Substitutions in a minibinder against a putative Zn-binding protein

The target is a putative Zn-binding protein involved in type VI secretion, from Hydromonas duriensis.

Target sequence: MSYPVARLGDTSDHGGKIITASPTFNVGDVPVARIGDILDCTEHGQNPIVSSLVPQSQTMGQALAHVGSKTACGATITTGCETFKIG

Starting binder sequence: MVKYRIEFHFENTVIELEVEGMPEKAKRDLLKFFKNLKPFLKENGLLSKLKRVEVEVEEEEDEEIEKVVEEIINYVKSLQ

In silico complex, binder last:
């Protein structure tokens, strides 16, 4: 039920890395990714994270991204912060 | 070596914290978590409906870590 929060530098099942994140909210000294932040997908180039299963968990009005979030190109975020999970 | 998992069960969500390793590292991770948790909790109205807190200790206990855990729990409860 709980999903690790995604952060700057996390990866997807298409490869690539999250390259943008919150300017104000960090977990484990790494900025947290949100809906609208960018996956630089190895296969499809830069595109936004678009889904959250926990939309009520937000920072500055933007839902947090997590393991399982989808991007516009259809990638699924596969890594995240094991010390901070939301559900 | 320590390993602590704390779950805050709110009405509609769960926030889970897990720290592990040498006690000094785990304590630093807890304090960093706590510093970042405060603004996050204030932004989310879900904090007004804390239902339960679960703490699991899977390795050795540490008195200083337990004091920090209790401070975090008391802070979350104070927001209710």
């Amino acid at each position: 039920m709980s999903y690790p929060v995604a952060r700057l530098g996390d990866t997807s099942d298409h490869g690539g890395k999250i390259i943008t994140a919150s300017p104000t909210f960090n977990v484990g000294d790494v900025p947290v990714a949100r809906i609208g932040d960018i996956l630089d997908c190895t296969e499809h180039g830069q595109n936004p994270i678009v889904s959250s299963l926990v939309p009520q968990s937000q920072t500055m009005g933007q839902a947090l991204a997590h393991v399982g979030s989808k991007t516009a190109c259809g990638a699924t975020i596969t890594t995240g912060c094991e010390t901070f999970k939301i559900g | 070596m320590v390993k602590y998992r704390i779950e805050f069960h709110f009405e509609n969500t769960v926030i889970e914290l897990e720290v592990e390793g040498m006690p000094e590292k785990a304590k630093r991770d807890l304090l960093k978590f706590f510093k970042n948790l405060k603004p996050f909790l204030k932004e989310n109205g879900l904090l007004s409906k804390l239902k339960r807190v679960e703490v699991e200790v899977e390795e050795e206990e540490d008195e200083e870590i337990e004091k920090v855990v209790e401070e975090i729990i008391n802070y979350v409860k104070s927001l209710q």

All structures and binding effects here are model predictions, and experiments might show something different.

Step 1. E16F and N36K, made together in the starting design (the first reference), give a large predicted loss. In the reference, E16 on the binder's strand 2 pairs its backbone with target K85, lies against that lysine and forms a salt bridge with it. N36 on the binder's helix 1 hydrogen-bonds to the backbone of target N26. Phenylalanine cannot keep the salt bridge, and lysine may be too long for the hydrogen bond, but the variant has no reliable pose and the two effects cannot be separated.

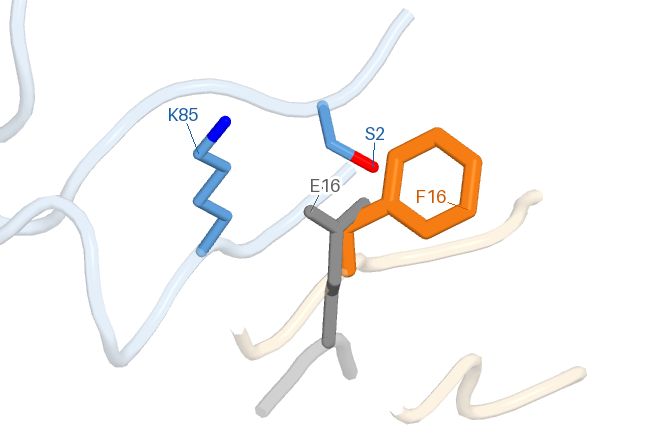
E16F overlaid on the reference pose, with the old side chain in gray, the new one in orange, and target S2 and K85 in blue. Here and below, any dashes link polar atoms that lie close in one sampled model; a bond that most other predictions lack is treated as absent in the text.

Step 2. N36L with E43L is predicted to impair binding severely. Both original helix 1 residues hydrogen-bond to the target backbone, N36 at N26 and E43 at M60, and E43 also rests on target T59. Leucine side chains can make neither bond, which may be why the variant cannot be placed with confidence, though either substitution could dominate.

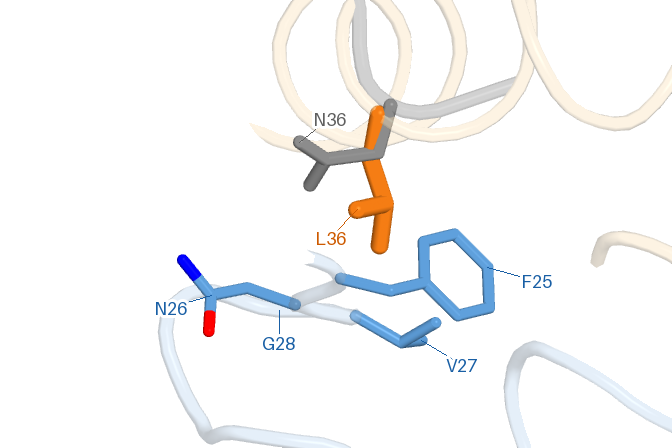
N36L overlaid on the reference pose, with target F25, N26, V27 and G28.

Step 3. F40E alone is computed to be highly unfavorable. F40 extends from helix 1 into a hydrophobic patch formed by target F25, L64 and F84, and no dependable complex emerges with glutamate there. The likely cost is twofold: aromatic packing disappears, and a charge would have to shed water to enter a nonpolar site.

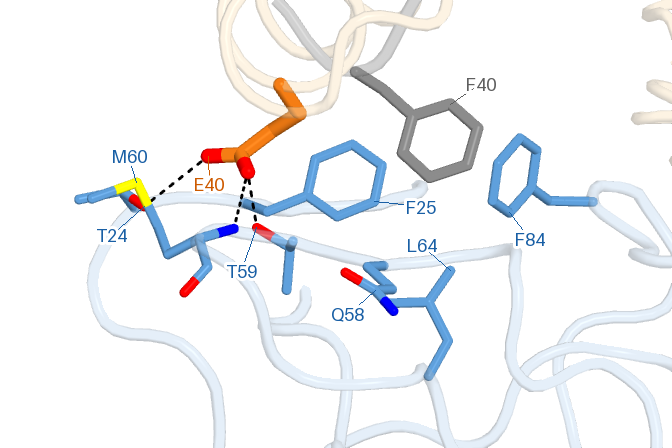
F40E with target T24, F25, Q58, T59, M60, L64 and F84.

Step 4. E43H is predicted to be neutral, so the reference stands. Histidine lies against target M60, giving up glutamate's hydrogen bond to that residue's backbone and its contact with target T59. Elsewhere, binder N44 gains a hydrogen bond to the backbone of target Q56, while binder E16 loses its salt bridge. These changes may roughly cancel.

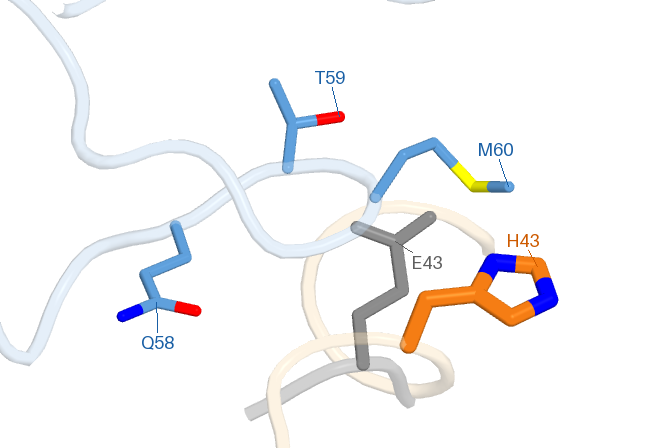
E43H beside target Q58, T59 and M60.

Step 5. Combining F33R and E43L brings a large predicted loss. Binder F33, on helix 1, normally contacts target F84, so arginine would put a charge beside an aromatic ring, although no trustworthy pose is available to confirm this. E43L also appears in step 2, which casts suspicion on it without isolating its effect.

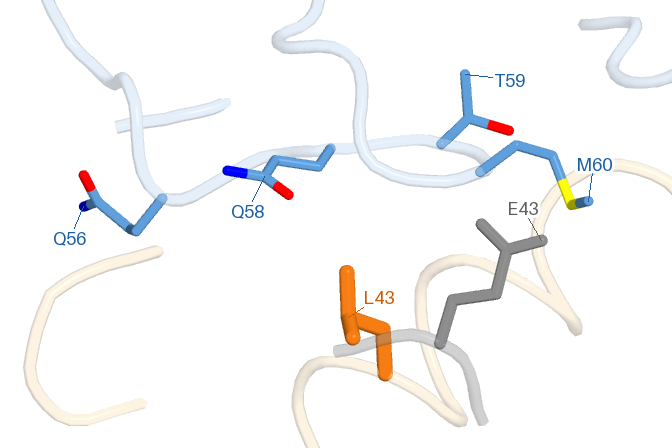
E43L with target Q56, Q58, T59 and M60.

Step 6. E18I leaves predicted binding about the same and is not kept. This strand 2 position retains its backbone pairing with target T83, which plausibly explains the tolerance, since that bond needs no particular side chain. Isoleucine adds packing on T83 and binder F40 reaches target T59, but the salt bridge from binder E16 is lost.

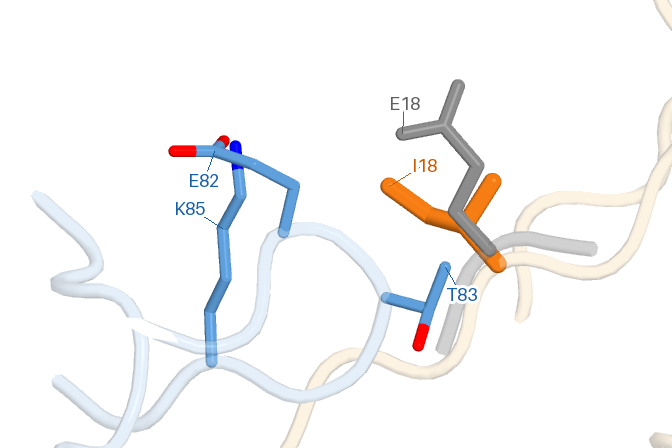
E18I near target E82, T83 and K85.

Step 7. L17H is predicted to be strongly deleterious. L17, on strand 2, only grazes target T83, and the variant has no reliable pose, so the contacts do not explain the size of the effect. Perhaps the leucine supports the strand through hydrophobic packing that a polar ring cannot reproduce.

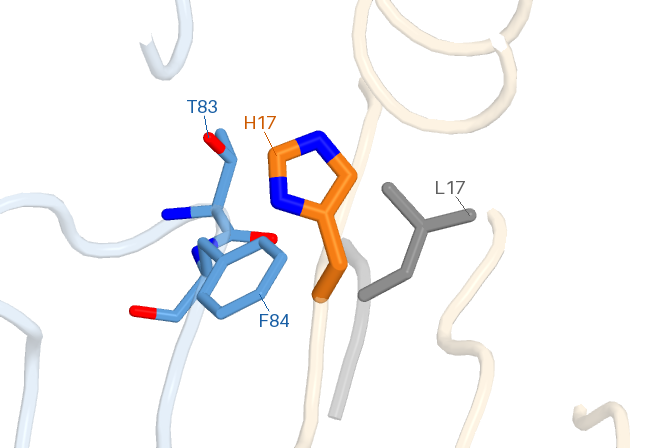
L17H overlaid on the reference pose, with target T83 and F84.

Step 8. K32L and L46A together are computed to be neutral and are not carried forward. On helix 1, position 32 trades a salt bridge with target D29 for packing against target G28. Binder loop position 46 has no persistent target contact in either form, and binder V14 gains packing on target G87. The salt bridge appears dispensable, as ion pairs exposed to water often are.

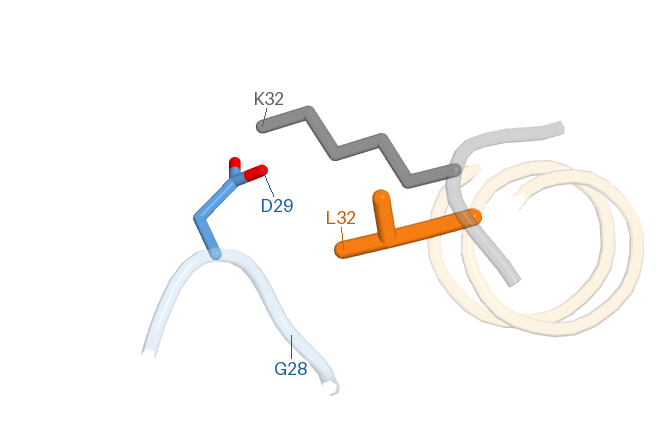
K32L beside target G28 and D29.

Step 9. For I15Q, the predicted loss is large. I15 projects from strand 2 onto target F84, the same ring that binder F33 and F40 touch. The variant finds no convincing placement, probably because glutamine brings a polar amide into this hydrophobic cluster.

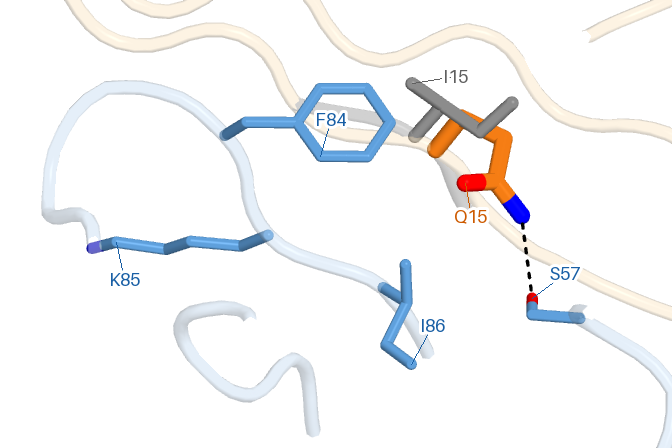
I15Q with target S57, F84, K85 and I86.

Step 10. F33L is predicted to improve binding greatly and becomes the reference. Leucine rests on target T83, whereas phenylalanine lay against target F84. Binder L17 and L37 now reach F84, and binder V14 packs against target G87. The smaller side chain seems to let both strand and helix settle more closely around F84.

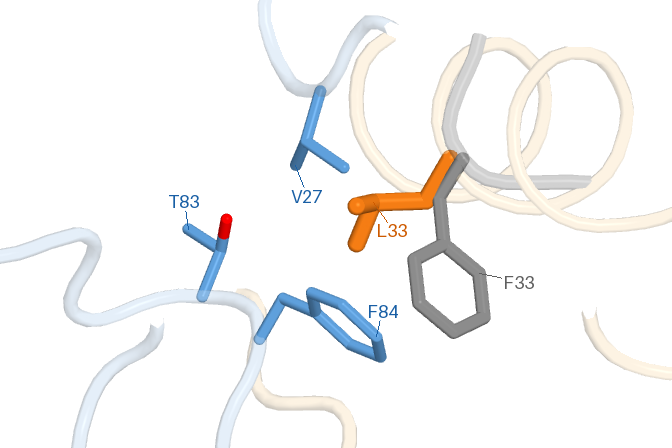
F33L near target V27, T83 and F84.

Step 11. P39Q, added to F33L, yields a large predicted gain and is carried forward. Proline has no lasting target contact, while glutamine hydrogen-bonds to the backbone of target T24 and lies against target F25. Along helix 1, N36 gains packing on target V27 and a hydrogen bond to the backbone of target G28, and L33 reaches target F84 as L37 loses it. Proline lacks the backbone NH that helices use for hydrogen bonding, so a more regular helix may contribute alongside the new contacts.

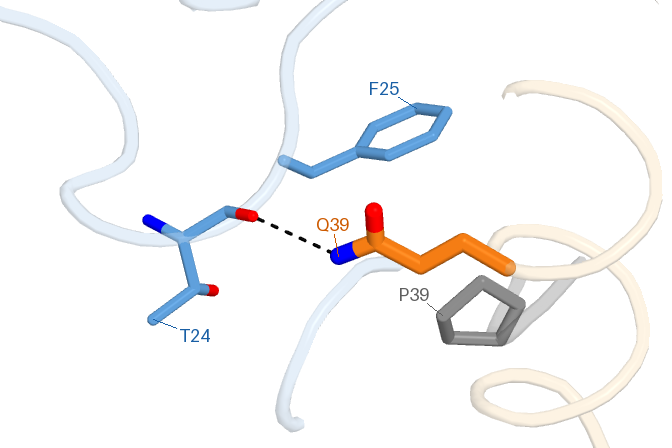
P39Q beside target T24 and F25.

Step 12. E43T makes no appreciable difference to predicted binding, and the reference keeps E43. Threonine preserves the hydrogen bond that glutamate now makes to target T59, shifts its packing to target M60 and pairs with that residue's backbone. Binder N12, T13 and N44 gain contacts around target Q56 and S57, while binder Q39 loses its hydrogen bond. Together with step 4, this suggests that position 43 accepts varied polar residues and needs no negative charge.

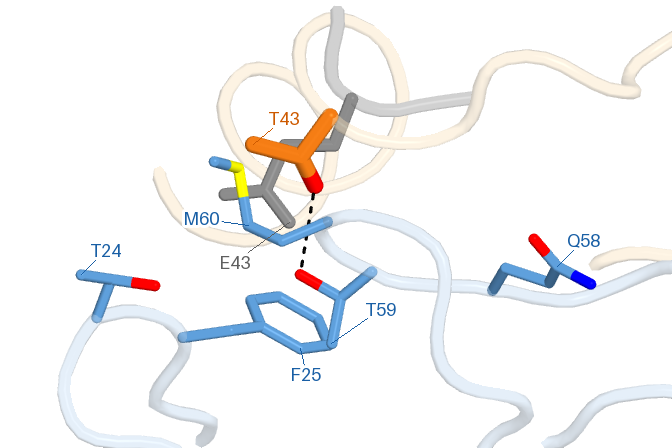
E43T with target T24, F25, Q58, T59 and M60.

Step 13. N44S is predicted to be neutral and is set aside. In the loop after helix 1, N44 lies against target Q58 and hydrogen-bonds to its backbone, whereas the shorter serine hardly reaches it. The salt bridge from binder K32 and the hydrogen bond from binder Q39 also disappear. New contacts from binder E43 to target T24 and M60 may compensate.

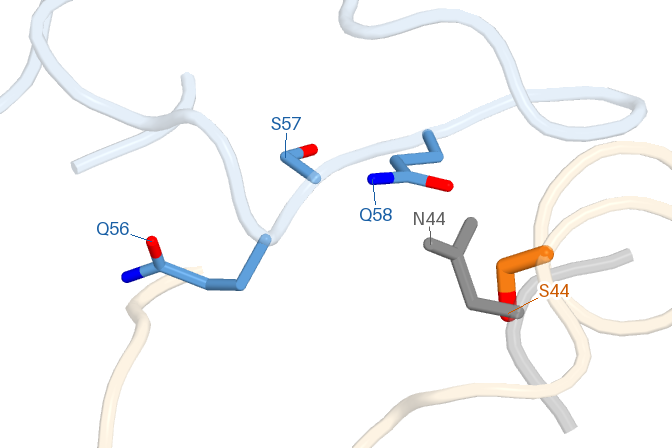
N44S near target Q56, S57 and Q58.

Step 14. I15L is computed to be unfavorable, so isoleucine stays. Leucine still contacts target F84 and also touches target I86, but binder N36 loses its hydrogen bond to the backbone of target G28. The differently branched side chain may shift how the binder sits. Read with step 9, this implies that shape matters here as well as hydrophobicity.

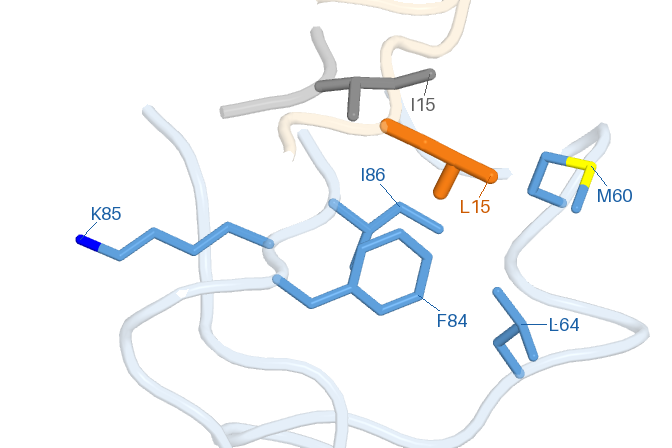
I15L with target M60, L64, F84, K85 and I86.

Step 15. With K32A and N36I, predicted binding is essentially unchanged, and neither is kept. Alanine gives up the salt bridge to target D29. Isoleucine exchanges asparagine's hydrogen bonds to the target backbone for wider packing across target F25, V27 and F84. Nonpolar contact can apparently stand in for those bonds in this background, so the predicted losses in steps 1 and 2 do not establish a need for N36.

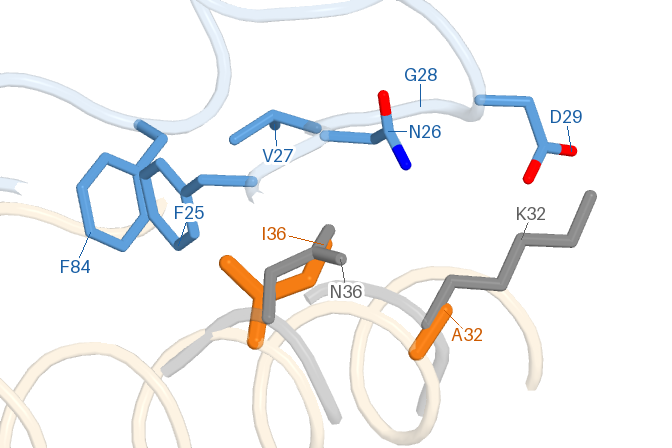
N36I and K32A with target F25, N26, V27, G28, D29 and F84.

Step 16. The binder substitutions T13Q and D29E are together predicted to be beneficial, and both enter the reference. On strand 2, T13 touches target Q56 and hydrogen-bonds to the backbone of target G87. The longer glutamine instead bonds to the Q56 backbone and to target S57, packing against both. Binder position 29, on helix 1, goes from no steady contact to brushing target T83. Binder N12, L37 and E43 gain contacts with target Q56, F84 and T24, respectively, while binder Q39 and N44 lose their hydrogen bonds to target T24 and Q58. The contacts change more at position 13 than at 29, but neither substitution is tested alone.

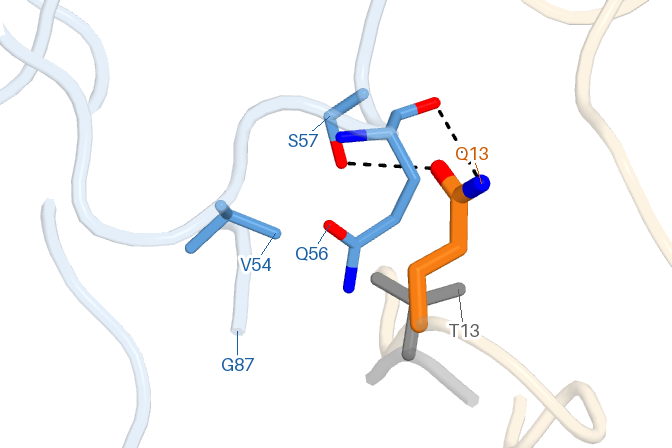
T13Q with target V54, Q56, S57 and G87.

The best design of the series carries T13Q, D29E, F33L and P39Q. It shows a large predicted gain over the start, and its interface is modelled with confidence.

Final binder sequence: MVKYRIEFHFENQVIELEVEGMPEKAKRELLKLFKNLKQFLKENGLLSKLKRVEVEVEEEEDEEIEKVVEEIINYVKSLQ

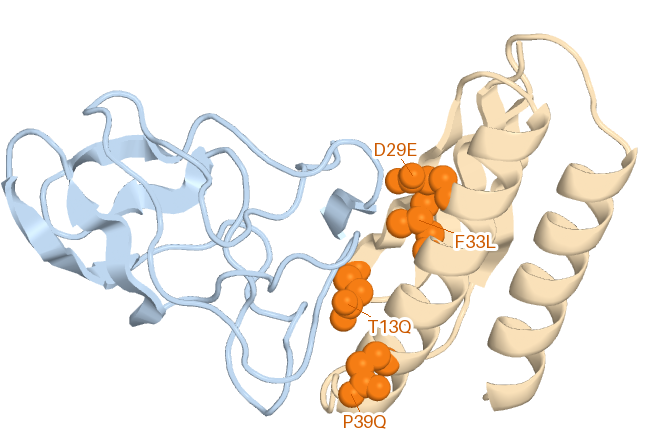
The final complex, with the target in pale blue, the binder in pale orange and the side chains that differ from the start as orange spheres.

Against this target, the predictions favor a binder strand whose backbone at positions 14, 16 and 18 pairs with target G87, K85 and T83, next to a hydrophobic cluster around target F84. Binder I15, L17, L33, L37 and F40 form that cluster, with F40 also covering target F25 and L64. Fit appears to count for more than bulk: isoleucine is preferred to leucine at 15, and leucine to phenylalanine at 33.

Around the cluster, the predictions favor glutamine over proline at binder position 39, a polar residue at 43 facing target T59 and M60, and Q13 reaching target Q56 and S57, tested only together with binder E29. Binder positions 18, 32, 44 and 46 tolerate the replacements tried, and 36 accepts isoleucine alongside K32A. The changes to avoid, by these predictions, are polar or charged side chains at 15, 17 and 40 and, less certainly because they appear only in pairs, E16F, F33R, N36K, N36L and E43L.